# Minibinder interactions with an Ignisphaera aggregans metallopeptidase

Target, a metallopeptidase from Ignisphaera aggregans (possibly a single domain of it): MLRYIIDRNIYDVLKDIVTTLDDVFSYILIDRVVVVRSYGSKTKALARIHALPSIWRYVLGKEAMYAIEVVDENFSKLGRDEQIKVLIHELLHIPFKFSGGLRGHGAYVNSRVVDRLYRIYISRKRING

Starting minibinder, 63 residues: MKKLKLSPEVEEELVILILETRNDEEKIIEFFRKHGASEETLEVARRQLKEGRTLSDDDEDDQ

Predicted complex (target, then binder):
């Protein structure tokens, strides 16, 4: 049975990524993204992004909500640099309108873009502290 | 219709509920009722859940 918890430590990493790469991720409403950690999954995936139901818009009168799930069984085995690349990859699935949909793989969501953004992120962290 | 107000912490509880129950309509409706949703609000929520609407219905510009 899958169990989920709010992961505030990985959320802080995610927020740092969005802040450091604000020229790329300025459209992301970080307060509308939640990081969860899952336990008991049999998937090979490292992470997943969930676009949550429209009830936030129509019942709560709020912007879309996204949940980035890190799969503990797989994600916890990664070094921090690989974890950052995984999180960048999941962020790239969020569309520019912050619409509650998901962008598929292609010109914007692929390993080359992730690697380039990771190198920029690391460079900016070394310069800006 | 008056929008239901939830604290950030309660919104997190709703996220967990949705994920753990795989979007179980009855459990989500009961969550809203427990947190003070009006019957009008529950009717809107139930309709949207039954119709399978997502936030993406109006926002498919990147695919």
């Amino acid at each position: 049975m899958l169990r989920y918890i709010i992961d505030r430590n990985i959320y802080d990493v995610l927020k740092d990524i969005v802040t450091t790469l604000d020229d790329v991720f300025s459209y992301i409403l970080i307060d509308r993204v939640v990081v969860v950690r899952s336990y008991g999954s049999k998937t090979k995936a490292l992470a997943r992004i969930h676009a949550l139901p429209s009830i936030w818009r129509y019942v709560l009168g709020k912007e879309a909500m996204y949940a980035i799930e890190v799969v503990d069984e797989n994600f916890s085995k990664l070094g921090r640099d690989e974890q950052i690349k995984v999180l960048i990859h999941e962020l790239l699935h969020i569309p520019f309108k912050f619409s509650g949909g998901l962008r598929g793989h292609g010109a914007y969501v692929n390993s080359r873009v992730v690697d380039r953004l990771y190198r920029i992120y690391i460079s900016r962290k070394r310069i800006n502290g | 219709m008056k929008k239901l107000k939830l604290s950030p912490e309660v919104e997190e509880e709703l996220v967990i509920l949705i994920l753990e129950t795989r979007n179980d309509e009855e459990k989500i409706i009961e969550f809203f009722r427990k947190h003070g949703a009006s019957e009008e609000t529950l009717e809107v929520a139930r309709r949207q859940l039954k119709e399978g609407r997502t936030l993406s219905d109006d926002d498919e510009d990147d695919q």

In the starting model, the binder's first helix laid V15, I16, I18 and L19 across a largely hydrophobic surface that included target Y4, I6, V36, H50, L52, P53 and W56. Binder E11 formed salt bridges with target R32 and K62, and binder E12 with target R8. The binder's N-terminal loop ran along target Y58 to G61, while its second and third helices met target I55, Y58 and V59.

All structures and effects on binding described here came from computational prediction, not from experiment. Each variant was compared with the parent sequence, meaning the best design up to that point. Mutations always refer to the binder.

## 1. Variant E12L, I16F, F32L

Predicted binding was reduced. In the first helix, L12 reached target V34 but could not keep the salt bridge to target R8, and F16 added contact with target V36. In the second helix, L32 lost the hold that phenylalanine had on target I55 and V59. The binder shifted, and the new hydrophobic contacts apparently did not offset the losses. The parent was kept.

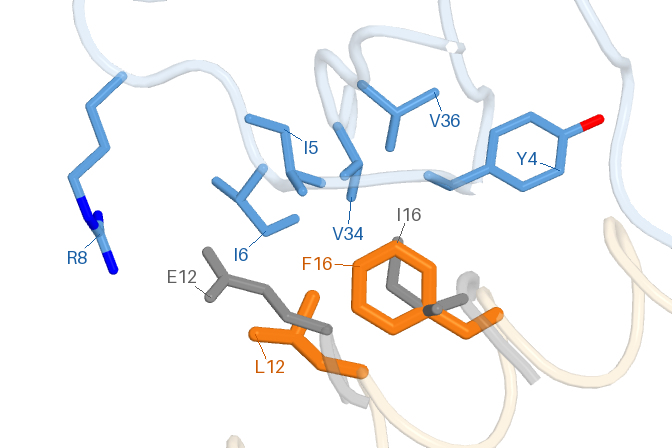
I16F and E12L near target Y4, I6, R8 and V36, with old side chains in gray, new ones in orange and target residues in blue. These views use one predicted model apiece and draw its polar contacts as dashes; some don't hold up in repeat predictions, and the text doesn't count them.

## 2. Variant L14I, I28L, D59V

These mutations left predicted binding essentially unchanged, and none was retained. Binder I14 lost the leucine's contact with target W56, but L28 in the second helix picked up that ring as the binder moved. Position 59 had no stable partner before or after. Gains around the tryptophan may have balanced the loss of binder L4's backbone hydrogen bond to target V59.

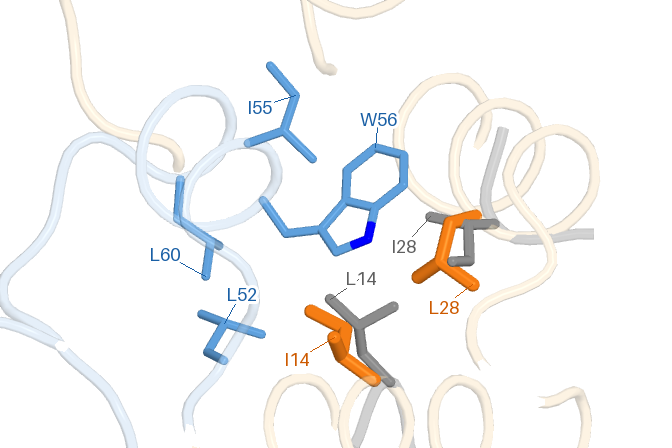
L14I and I28L beside target L52, I55, W56 and L60.

## 3. Variant L6Q, E12P

The predicted effect was strongly negative, so the parent stayed. No reliable complex emerged. In the parent, binder L6 had rested on target L60, and binder E12 had paired with target R8. Glutamine is a polar substitute for a hydrophobic contact, while proline removes the charge and can disturb a helix, so either could have contributed.

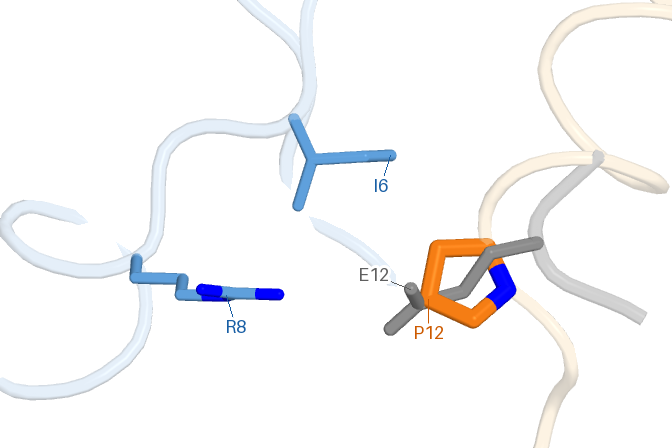
E12P with target I6 and R8.

## 4. Variant L4Y, E12T

This variant was a poorer predicted binder and was discarded. Binder Y4 still touched target L60, but the loop lost its backbone hydrogen bond to target V59. Binder T12 kept contact with target I6 and gave up the salt bridge to target R8. Two polar anchors disappeared together, which plausibly accounted for the shifted placement.

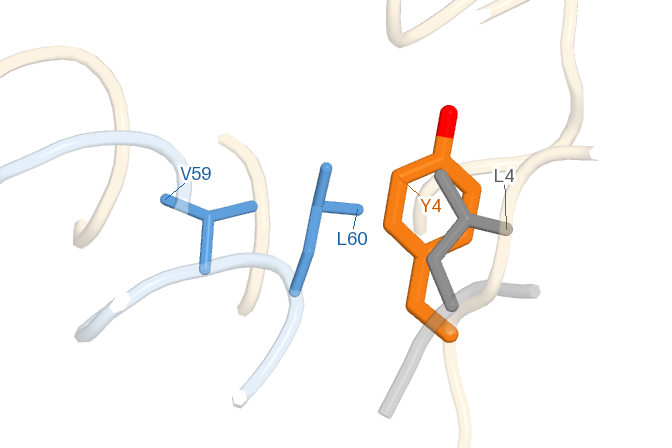
L4Y next to target V59 and L60.

## 5. Variant K3F, T54V, L55I

Predicted binding stayed about level, and the parent remained in place. Binder F3 lay against target Y58, L60 and G61, exchanging a hydrogen bond to the target Y58 backbone for nonpolar contact. Positions 54 and 55, in the binder's C-terminal tail, made no lasting contact with either set of side chains.

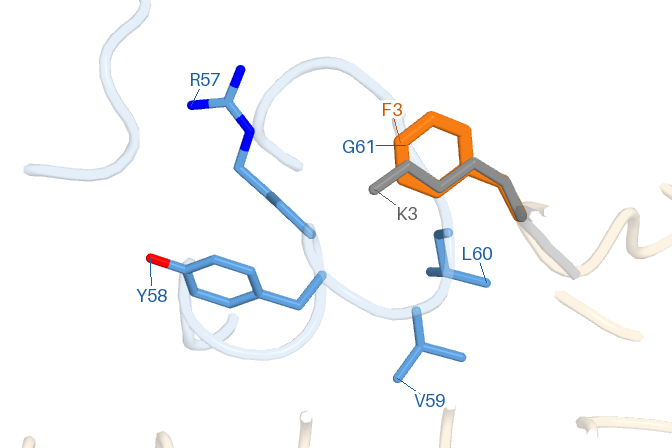
K3F along target R57 to G61.

## 6. Variant L19I, I28V, F32W

This combination was expected to reduce affinity sharply and was dropped. Binder I19 kept the leucine's partners, target Y4, V36 and H50. Binder V28 lost a marginal contact with target I55, and the larger W32 extended to target L60. The binder moved, and its E20 lost a hydrogen bond to the target Y4 backbone. Altered side-chain shapes may have spoiled the fit, although the contacts did not explain so large a decline.

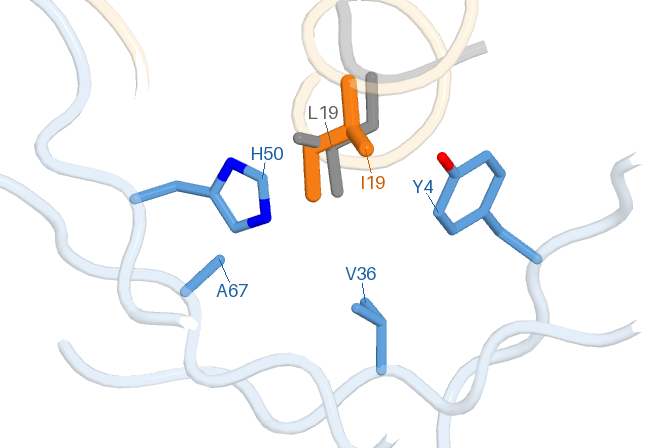
L19I among target Y4, V36, H50 and A67.

## 7. Variant E51K, S56T

Predicted binding was improved, and both mutations entered the parent sequence. Neither position 51, in the third helix, nor position 56, in the tail, touched the target consistently before or after. Binder L49 gained contact with target P53, but the interface offered no clear explanation for the improvement.

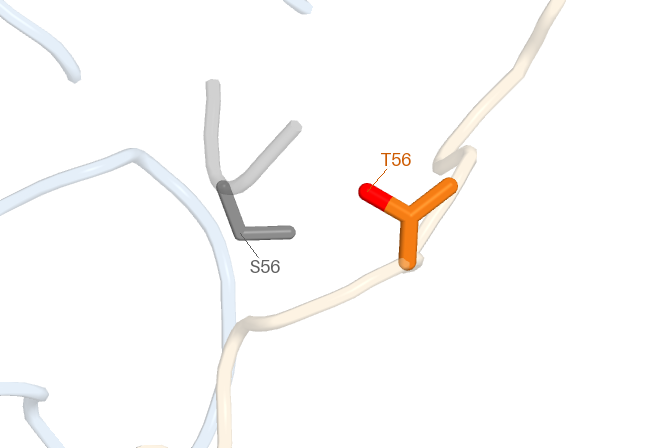
S56T, with the old binder overlaid on the new pose and no target residue near enough to be drawn.

## 8. Variant K3V, L4F

The predicted effect was negative, and neither mutation was kept. Binder V3 lost the lysine's contacts with target L60 and G61. Binder F4 still lay against target V59 and L60, but the backbone hydrogen bond to target V59 was gone and the binder shifted. As with tyrosine, a ring at position 4 seemed to fit poorly with close backbone pairing.

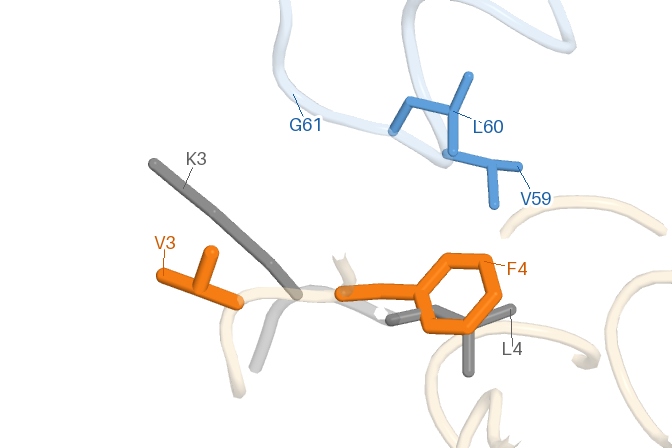
K3V and L4F beside target V59, L60 and G61.

## 9. Variant L55I, E60N

This pair was expected to enhance affinity and was carried forward. Binder L55 had only grazed target G101 and L102. In the rearranged complex, binder I55 contacted target H93 and L102 and formed a backbone hydrogen bond with target I49, while binder R53 paired with the target A51 backbone. Binder N60 merely brushed target H105.

Isoleucine favors extended backbones, which may have helped the tail lie along the target strand. However, L55I had brought no gain in variant 5, so its contribution probably depended on the surrounding sequence.

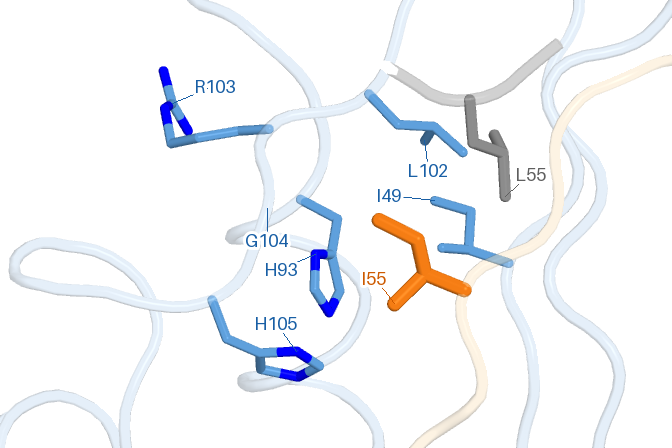
L55I near target I49, H93 and L102, with the old binder overlaid on the new pose.

## 10. Variant R53N, D57L

There was no appreciable change in predicted binding, so the parent was retained. Binder N53 lost the arginine's hydrogen bonds to target A51 and L102. Binder D57 had bonded to target A47 and H89 but sat near the like-charged target E90. Its replacement, L57, paired with the target I49 backbone and touched target H93 and L102, while binder I55 moved on to target A51. The tail seemed to have traded one register for a comparable one.

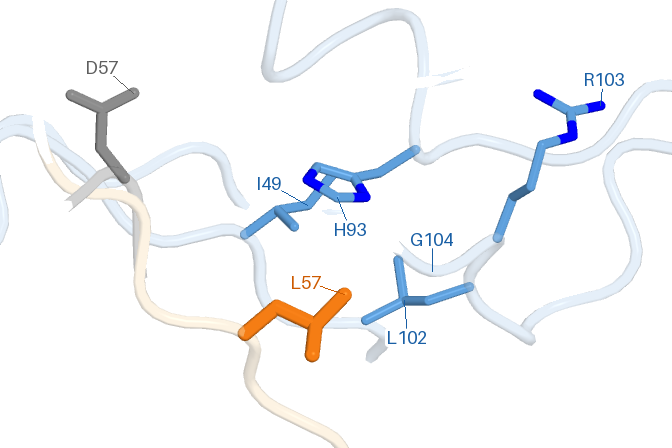
D57L near target I49, H93 and L102, with the old binder overlaid on the new pose.

## 11. Variant L4A, L19E, I55L

Predicted binding fell steeply, and the variant was set aside. Binder A4 kept the backbone bond to target V59 but no longer reached target L60. Binder E19 lost target V36 and brought a charge onto a largely nonpolar patch, which was probably costly. Binder L55 lost its hold on target I49, H93 and L102. With three regions disturbed, no single mutation could be blamed.

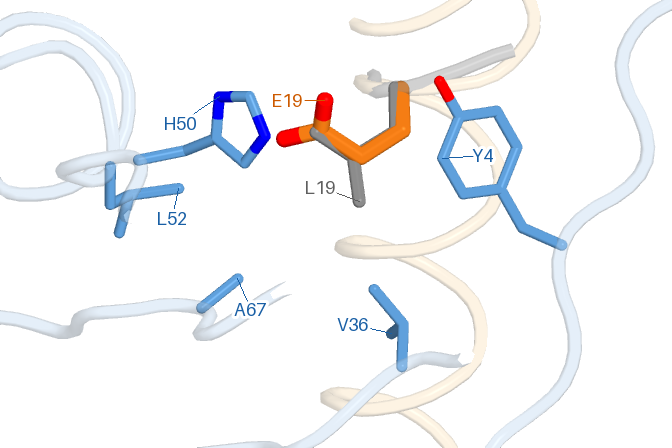
L19E among target Y4, V36, H50, L52 and A67.

## 12. Variant L4Y, L19E, T56S

This was a much poorer predicted binder, and the parent stood. The complex could not be modelled with confidence. In the parent, binder L4 had contacted target V59 and L60, binder L19 had met target Y4, V36 and H50, and binder T56 had touched target A45 and R48. Both L4Y and L19E had already appeared in unfavorable variants, making them likelier causes than the small change to serine.

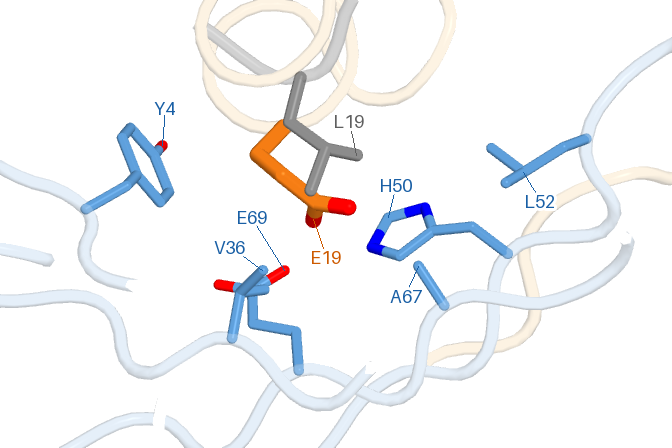
L19E with target Y4, V36, H50 and E69.

## 13. Variant L4F, E20S, I55V

These mutations were expected to reduce affinity and were not adopted. Binder F4 again lacked the backbone bond to target V59. The shorter S20 still touched target Y4 but no longer hydrogen-bonded to its backbone. Binder V55 left target I49, H93 and L102 for target Y58, suggesting that a branched side chain alone was not enough to hold the tail on the strand.

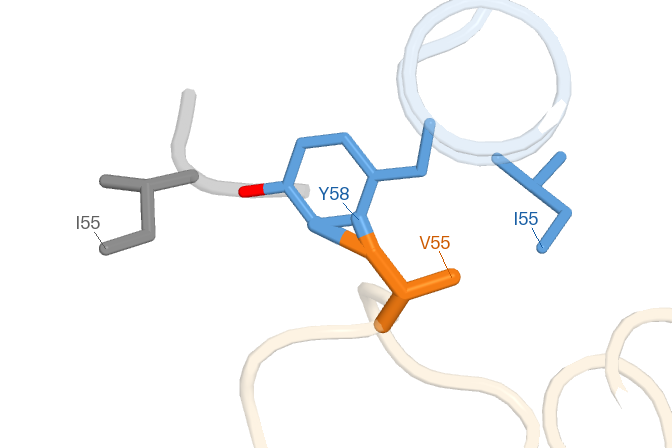
I55V near target I55 and Y58, with the old binder overlaid on the new pose.

## 14. Variant E11Q, L19S, A45D

The predicted effect was severely negative, and the parent was kept. No dependable binding arrangement was found. Binder Q11 lacked the charge that had paired with target R32 and K62, and S19 put a small polar group where leucine had covered target Y4, V36 and H50. Binder D45 introduced a charge in the third helix, where alanine had skimmed target I55 and V59. Each was a plausible liability.

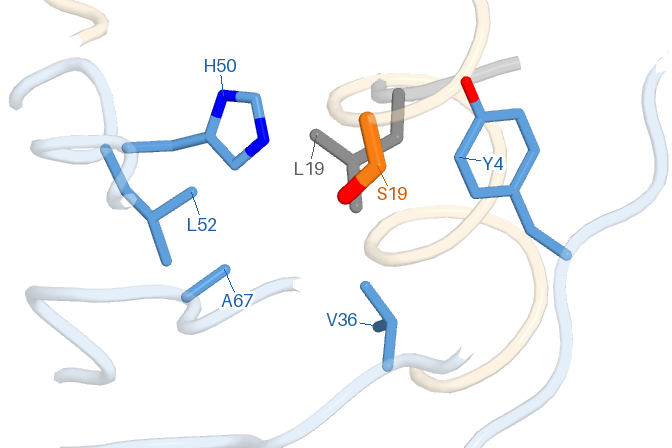
L19S among target Y4, V36, H50, L52 and A67.

## 15. Variant N23Q, E43K, D57S

This variant was a better predicted binder and became the parent sequence. The longer Q23 turned a glancing touch on target P53 into steady contact, while position 43 stayed off the interface. Binder S57 gave up the aspartate's bonds to target A47 and H89, instead touching target H93 and hydrogen-bonding to the target I49 backbone through both its own backbone and its hydroxyl.

Removing a negative charge near target E90 may have helped. Leucine had also removed it in variant 10 without a net gain, so the hydroxyl or the accompanying mutations probably mattered too.

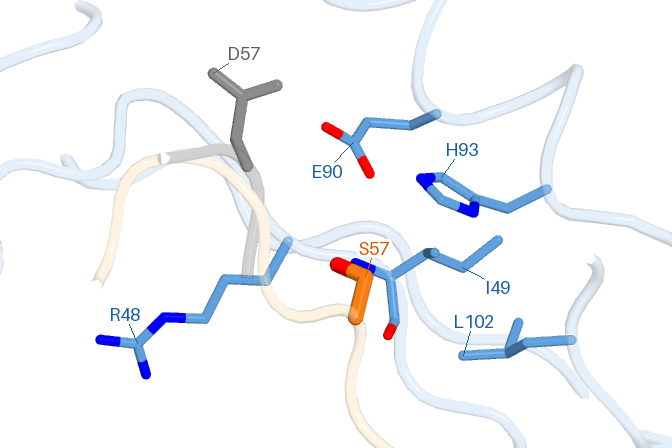
D57S near target R48, I49, E90 and H93, with the old binder overlaid on the new pose.

## 16. Variant E12K, L19F, S57E

Predicted binding was greatly reduced, and all three mutations were rejected. Binder K12 replaced the salt bridge to target R8 with a pairing of like charges. Binder E57 lost the serine's contacts with target I49 and H93. Binder F19 reached further, adding target L52 and A67, but any benefit was apparently outweighed, and the ring may itself have crowded the site.

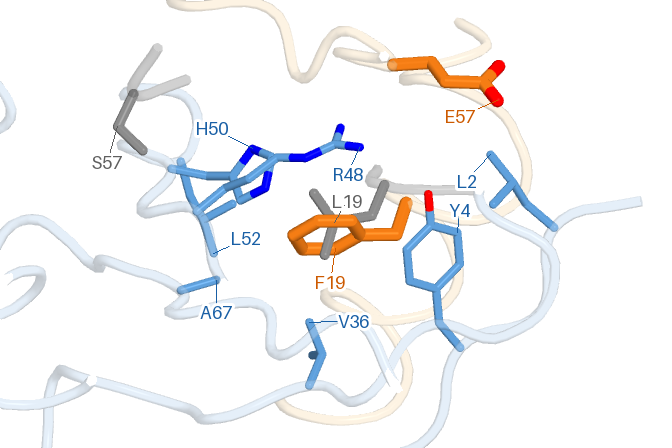
L19F and S57E with target Y4, V36, R48, H50, L52 and A67.

## 17. Variant D59E, N60D

The predicted effect was neutral, and the parent carried on. Binder E59 made firmer contact with target A45 than aspartate had, and binder D60 came just within reach of target H105. Both lay near the end of the tail, which seemed to contribute little.

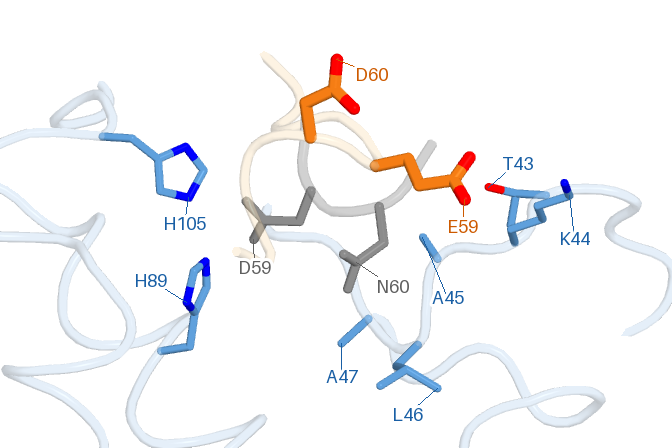
D59E and N60D near target A45, H89 and H105.

## 18. Variant K3R, I18V

Predicted binding was practically unchanged, so neither mutation was taken up. Binder R3 hydrogen-bonded to the backbone of target R57 instead of Y58, keeping contact with target G61 but not V59 or L60. The smaller V18 still met target P53 and W56. Both conservative substitutions appeared to preserve the main role of their positions.

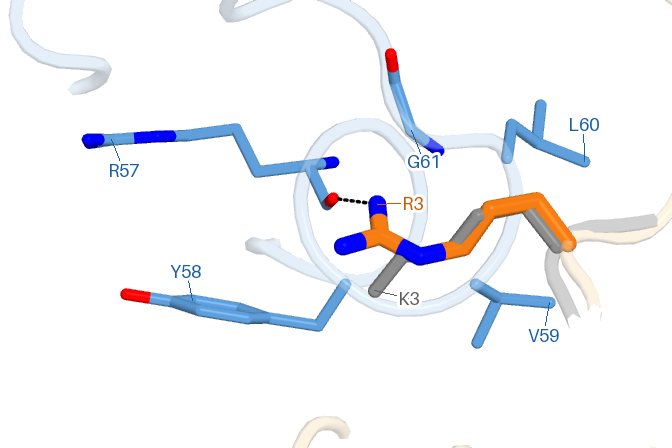
K3R along target R57 to G61.

## The final design

Variant 15 was the best overall, with a confidently modelled interface and far better predicted binding than the starting design. It carried N23Q, E43K, E51K, L55I, S56T, D57S and E60N.

Final sequence: MKKLKLSPEVEEELVILILETRQDEEKIIEFFRKHGASEETLKVARRQLKKGRTITSDDNDDQ

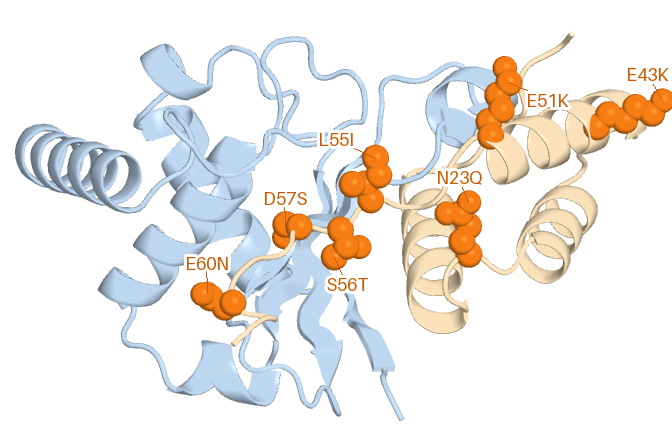
The final complex, with the target in pale blue, the binder in pale orange and side chains that differ from the start as orange spheres.

## What the predictions favored

The predictions favored a hydrophobic first helix, with binder V15, I16, I18 and L19 covering the surface from target Y4 and V36 to P53 and W56. Acidic binder residues bordered it: E11 faced target R32 and K62, E12 faced target R8, and E20 bonded to the target Y4 backbone. Binder L4 held the N-terminal loop against target V59 and L60, and binder F32 covered target I55 and V59. Every variant that replaced L4, E12, L19 or F32 was a poorer predicted binder, although mutations always came in groups, so these preferences remain inferences.

The favored tail ran along the target strand. Binder I55 paired with the backbone of target A51, binder T56 contacted target R48 and H50, and a small, neutral S57 bonded to target I49. Binder positions 3, 59 and 60 accepted some variety. The models argued against aromatic rings at binder position 4, loss of the negative charge at 12, polar or reshaped side chains at 19, and acidic residues at 57, near target E90.